User: The target is a DUF2750 domain-containing protein from Streptomyces.

Target sequence: MPETQRNIASFSSAPNGWRVAIADTRDKELIIAPIVGWACLTSDAPYAHMGDGDLDPLVLWNNLNDPFVSLLSQTLDDWGSGSDKGRHHVHEILPPEHEPSQVPEGWSVRT

Starting minibinder: SKDPDIELIKDPEEFVKKYKDEIKKALGDIKDVKELKKAMENGDSPVVHYKNYAFVLILFKGELYIFPIKLN

Structure prediction before any mutation:
Amino acid sequence: MPETQRNIASFSSAPNGWRVAIADTRDKELIIAPIVGWACLTSDAPYAHMGDGDLDPLVLWNNLNDPFVSLLSQTLDDWGSGSDKGRHHVHEILPPEHEPSQVPEGWSVRT
Amino acid sequence: SKDPDIELIKDPEEFVKKYKDEIKKALGDIKDVKELKKAMENGDSPVVHYKNYAFVLILFKGELYIFPIKLN
């Protein structure tokens, strides 16, 4: 079903080392995942954290034996349903060789 | 239209031969799968454009995958 992919006008690779840090407020954890590239969306109905013309990262999620790849906006929408509403949010977009900043006290970091 | 998923490249050596020109545009001359994997670990991932798709090459746990992105 095509409902898992946005309308994308163009796509460019991200340099190696770009990552996203996702805050999991239930488990008090930053989830770090590689960004493989940037999608320029054509949709006029962007998701709340991604405005019109914003670049939407394509993220490689490393939680499984097989790779899972998805647009960040899509993943956050999918994760934010039901009892998990508000559980996850973008903490930071990390350039190569940068460490997460302002990590909340008592939180762990998972890669 | 069909919803594309990430796919394992079953025959990576055949892939490198077949798409040599597209890979060259992204990474320079790449002779075999070993060189491709090394280049991807150190630098940019190739994006192969064909018709209205961008095919993203992904290295994951030592295996090569392709992810098609439909462009509009």

Expert: All structures and binding effects here are predictions, which only experiments could confirm.

User: What happens when the binder gets V to I at position 16 and K to N at position 61?

Expert: This mutant ranks better than the start and becomes the running best. Helix position 16 has no stable target contact either way. In a loop, binder K61 grazes target L64 and N65, while N61 grazes only N65. Packing shifts elsewhere, with binder A54 meeting target F11, but nothing clearly explains the gain.

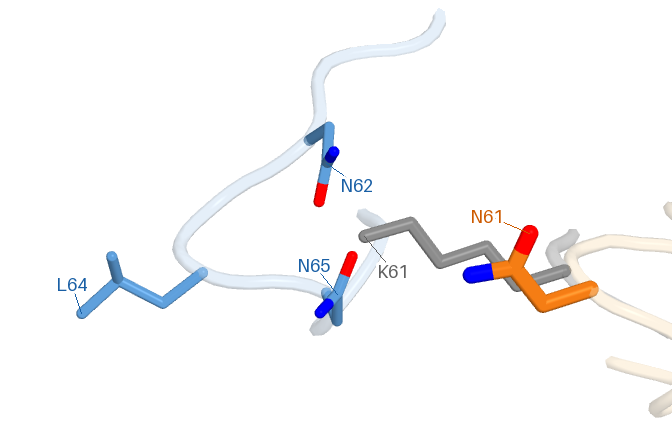
K to N at position 61, with the old side chain gray, the new one orange, and target N62, L64 and N65 blue. In every panel, a dashed line is a polar contact in that particular model; only those that persist from model to model count as bonds in the text.

User: What about adding V to I at position 33, Y to E at 65 and F to W at 67?

Expert: It ranks far lower. Binder Y65 rests against target P67, which E65 hardly reaches. Binder W67 keeps the contacts with target F68 and V69, and position 33 stays off the interface. Trading an aromatic ring for a charge beside proline is the likeliest cost.

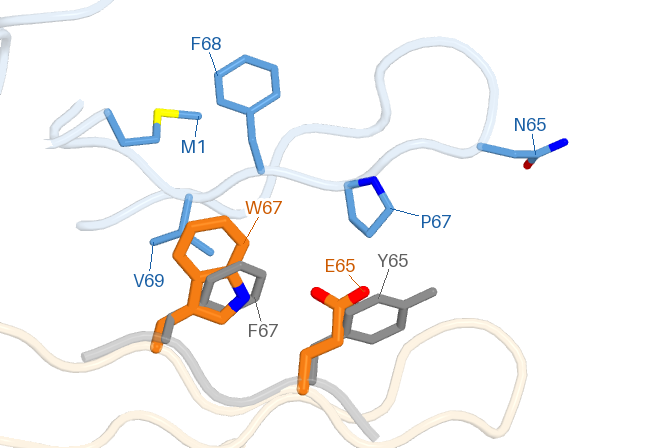
F to W at position 67 and Y to E at 65, near target P67, F68 and V69.

User: And D to N at position 5, I to V at 58 and F to W at 67?

Expert: Together they are predicted to boost binding, and all three carry forward. Binder N5 gains a hydrogen bond to target Q5. The binder's larger W67 reaches target L60 and P67 as well as F68 and V69, while binder V58 keeps target L60 but loses V36. Wider hydrophobic coverage may help, and tryptophan now looks an unlikely cause of the previous drop.

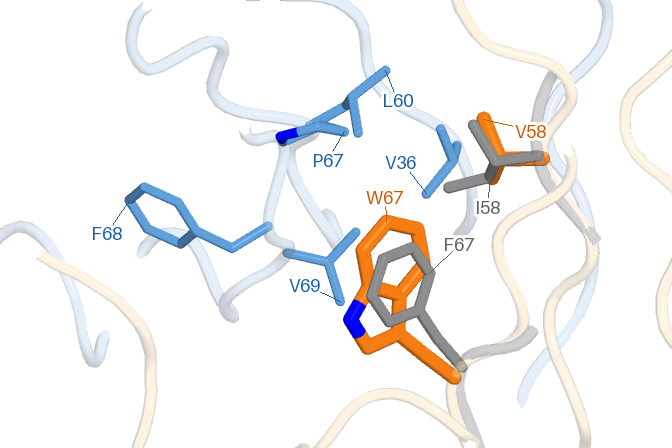
F to W at position 67 and I to V at 58, with target V36, L60, P67, F68 and V69.

User: How do K to D at position 31, G to K at 62 and P to R at 68 fare?

Expert: The mutant ranks higher and is the new running best. None of these positions steadily touches the target, so the effect is probably indirect. Removing proline from a strand could stabilize the binder's sheet, though that change is not isolated. Elsewhere, binder S45 meets target V36, and hydrogen bonds shift to link binder N5 with the backbone of target R6, and the binder's N42 backbone with target N16.

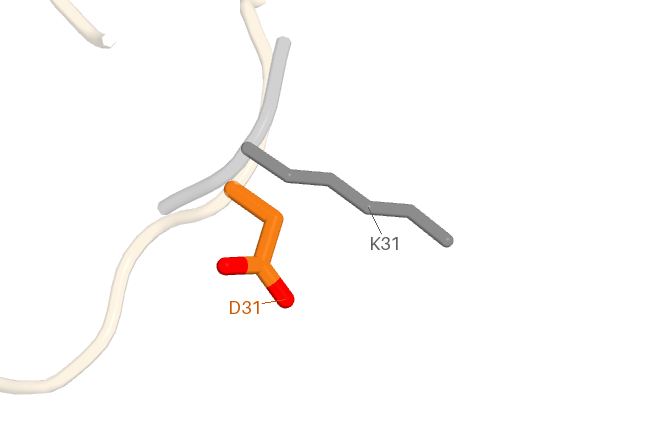
K to D at position 31, with no target residue close enough to draw.

User: What about D to M at position 3, A to F at 54 and L to I at 71?

Expert: That ranks lower. Binder M3 gains packing with target L71 and Q74, and binder F54 meets target F11 as alanine does. Binder I71 keeps target I8 but trades S10 for A9, while binder N72 loses its packing with target N7 and binder N5 its bond to target R6. Those losses may outweigh the added hydrophobic surface.

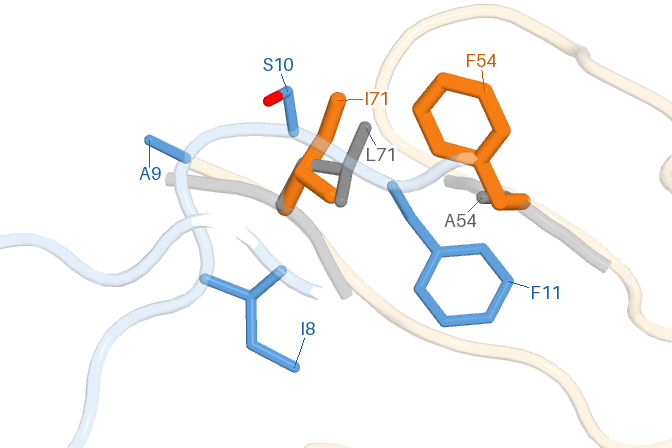
L to I at position 71 and A to F at 54, beside target I8, A9, S10 and F11.

User: What comes of I to L at position 6, S to N at 45 and F to E at 60?

Expert: This ranks far worse, with no reliable bound arrangement. In the running best, binder F60 lies against target N62, N65 and P67, and binder S45 against target V36. Replacing the broad ring with a carboxylate plausibly removes important packing, but the other mutations may contribute.

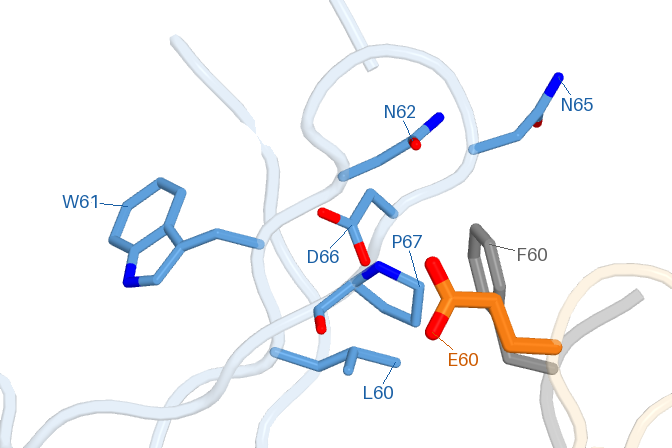
F to E at position 60, laid onto the earlier design's pose near target N62, N65 and P67.

User: And V to P at position 58 with L to N at 71?

Expert: The pair is predicted to diminish binding greatly, and the binder cannot be placed with confidence. In the running best, binder V58 touches both target V36 and L60, and binder L71 touches target I8 and S10. Proline can disrupt a strand, and polar asparagine poorly replaces leucine, so either could be responsible.

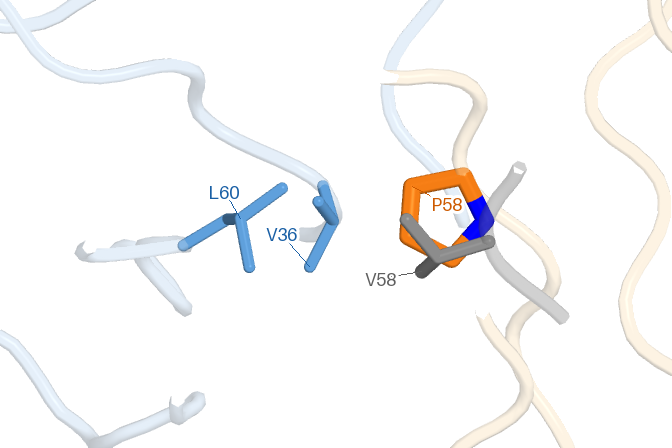
V to P at position 58, with target V36 and L60.

User: How about P to D at position 4, N to E at 42 and V to I at 58?

Expert: It ranks worse. Binder I58 retains target V36 and L60, but binder D4 only brushes target Q5, where proline sits snugly. Binder E42 loses the backbone hydrogen bond to target N16, although its loop neighbors form new ones. Binder S45 and V56 also leave target V36, so looser surrounding packing may be the cost.

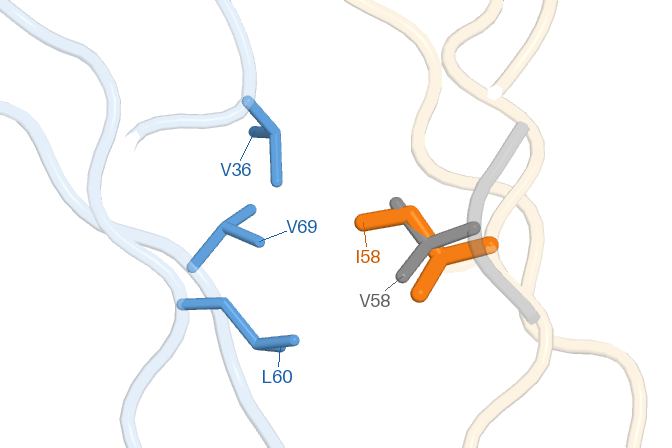
V to I at position 58, near target V36, L60 and V69.

User: What do G to E at position 43, D to Q at 44 and I to F at 69 do?

Expert: The mutant ranks far lower. Binder Q44 hydrogen-bonds to target S13, replacing aspartate's bond to the target's N16 backbone. On its strand, binder F69 keeps target F11 but exchanges I8 for L58, and binder V47 loses target F11. The new contacts apparently fail to compensate.

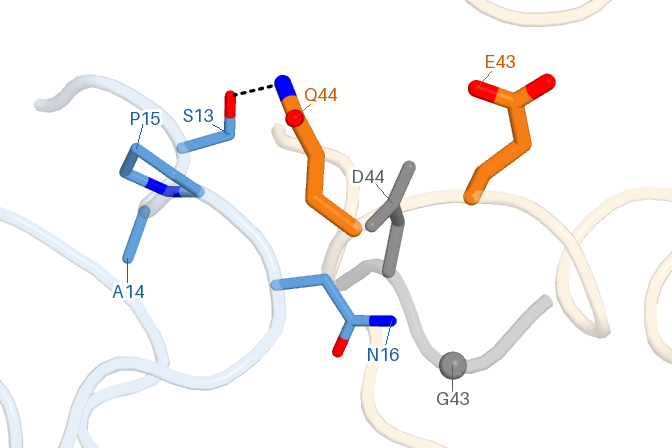
D to Q at position 44 and G to E at 43, beside target S13, A14, P15 and N16.

User: And D to E at position 3, A to E at 54 and L to A at 71?

Expert: Predicted binding diminishes sharply. Position 3 stays peripheral. Binder E54 still meets target F11, but puts a charge against a nonpolar ring. Binder A71 only skims target I8 and A9, losing leucine's fuller packing. Both changes plausibly weaken this hydrophobic patch.

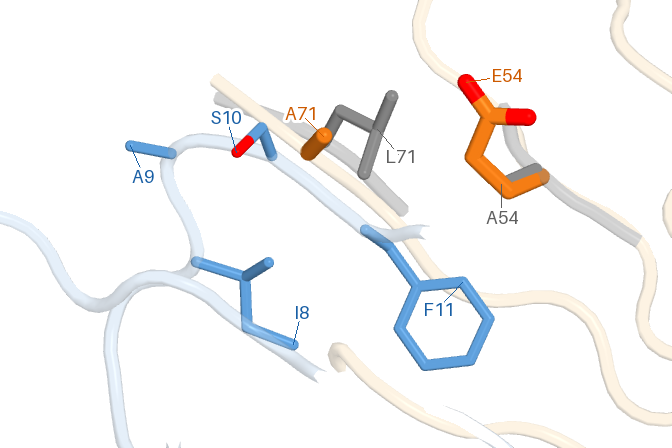
L to A at position 71 and A to E at 54, with target I8, A9, S10 and F11.

User: What about Y to W at position 65, I to A at 69 and L to F at 71?

Expert: This ranks far worse and gives no trustworthy complex. Alanine probably cannot span target I8 and F11 as binder I69 does. The bulkier rings might also fit poorly against target P67 and I8, and these effects cannot be separated.

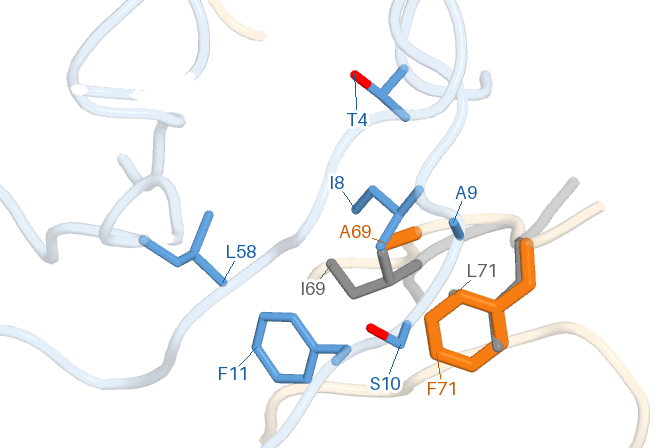
L to F at position 71 and I to A at 69, near target I8, S10 and F11.

User: How do P to A at position 4, D to Q at 44 and V to A at 58 compare?

Expert: They rank much lower than the running best. Binder A58 no longer reaches target V36 or L60, binder Q44 loses the hydrogen bond to target N16, and binder A4 scarcely meets target Q5. Several separate anchors seem to loosen together.

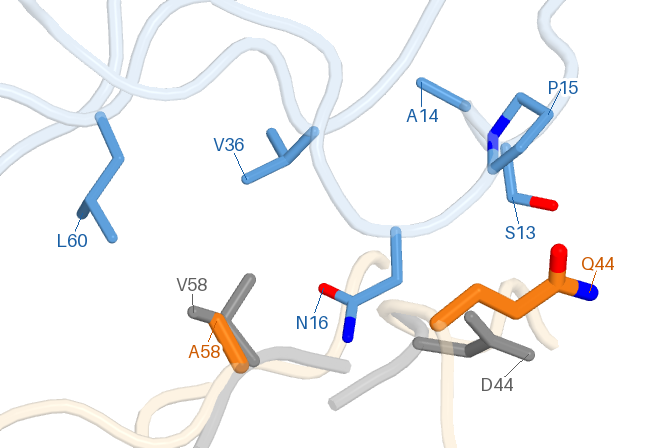
D to Q at position 44 and V to A at 58, with target N16, V36 and L60.

User: And S to I at position 1, F to I at 60 and W to F at 67?

Expert: A far worse ranking results. Position 1 only grazes target D78 either way. Binder I60 keeps target P67 and gains L60 but loses N62 and N65, while binder F67 loses target P67. This suggests that the region favors large aromatic surfaces.

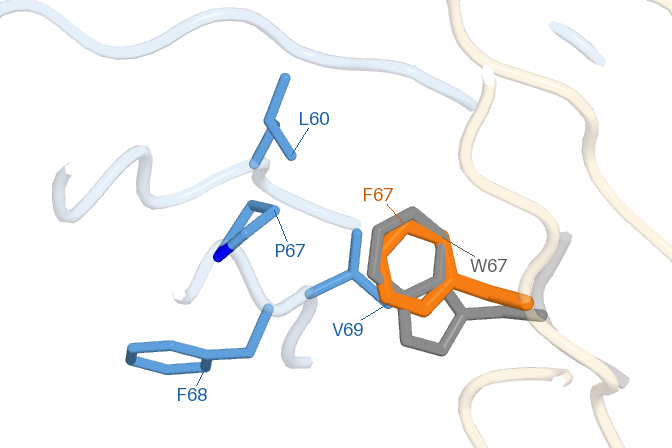
W to F at position 67, beside target L60, P67, F68 and V69.

User: What about V to A at position 58 with N to Q at 61?

Expert: It ranks lower. Binder Q61 preserves the hydrogen bond to target N65, whereas binder A58 again loses target V36 and L60, and binder W67 slips off target P67. Alanine's small size is the likelier cause.

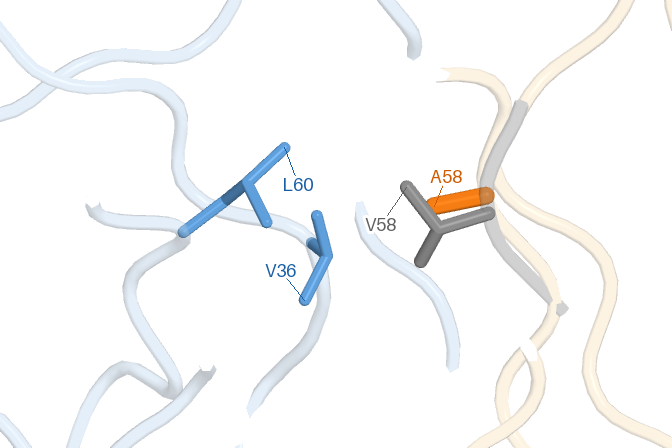
V to A at position 58, with target V36 and L60.

User: And N to Q at position 42 with V to L at 58?

Expert: This is predicted to diminish binding. Binder L58 keeps target V36 and L60, but binder Q42 loses the backbone bond to target N16, and binder S45 leaves target V36. The altered loop may be responsible, or leucine may suit the strand less well than valine.

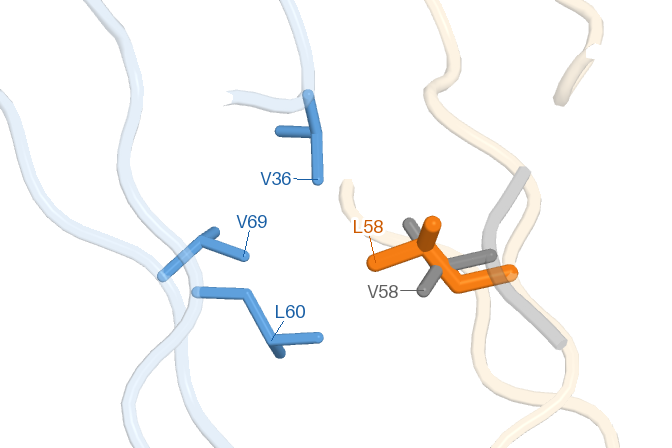
V to L at position 58, near target V36, L60 and V69.

User: What if N to Q at position 42 comes with I to M at 69?

Expert: The mutant ranks worse. Binder Q42 again loses target N16, though binder G43 picks up a backbone bond there. Binder M69 keeps target F11 but swaps I8 for L58, as phenylalanine does. That hints that contact with target I8 matters, although position 69 never changes alone.

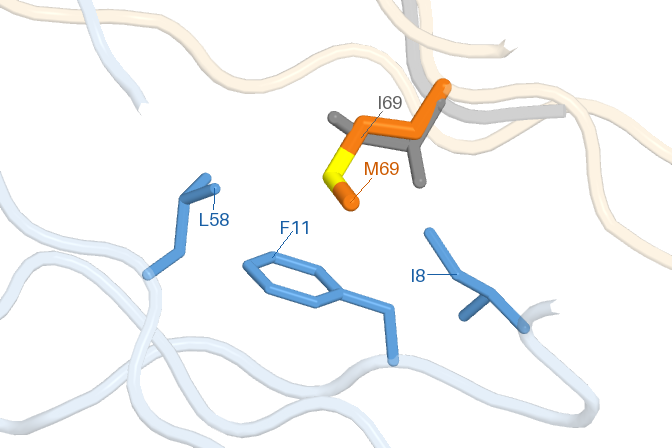
I to M at position 69, with target I8, F11 and L58.

User: Which design is best overall?

Expert: The fourth mutant, which ranks far better than the start. It carries D to N at position 5, V to I at 16, K to D at 31, I to V at 58, K to N at 61, G to K at 62, F to W at 67 and P to R at 68, and its interface is confidently predicted.

Final sequence: SKDPNIELIKDPEEFIKKYKDEIKKALGDIDDVKELKKAMENGDSPVVHYKNYAFVLVLFNKELYIWRIKLN

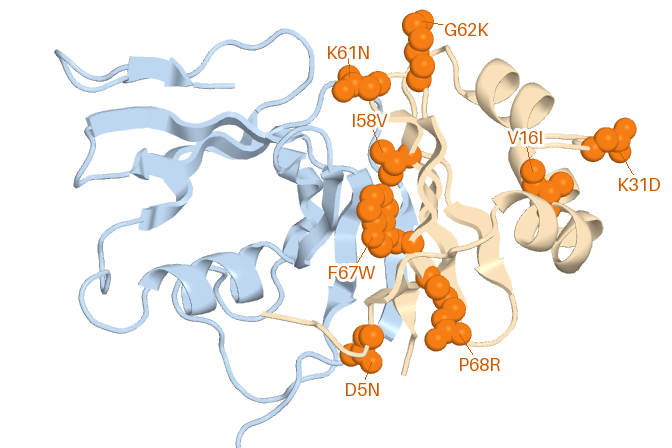
The whole final complex, with the target pale blue, the binder pale orange and side chains that differ from the start as orange spheres.

User: What does this target want from a binder?

Expert: The predictions favor a hydrophobic sheet face. Binder V47, A54, V56 and I69 gather around target F11, with binder I69 and L71 covering target I8. Binder V58 bridges target V36 and L60, and the binder's aromatic F60, Y65 and W67 surround target P67. At the edges, hydrogen bonds join binder N5 to target R6, binder N42 and D44 to target N16, binder N61 to target N65, and the binder's N72 backbone to that of target I8.

The predictions disfavor negative charges at binder positions 54, 60 and 65, alanine at 58, 69 or 71, proline within a strand, and longer side chains at 42 and 44. Extra bulk alone is no dependable gain. Because every mutant combines mutations, these preferences for single positions remain inferences.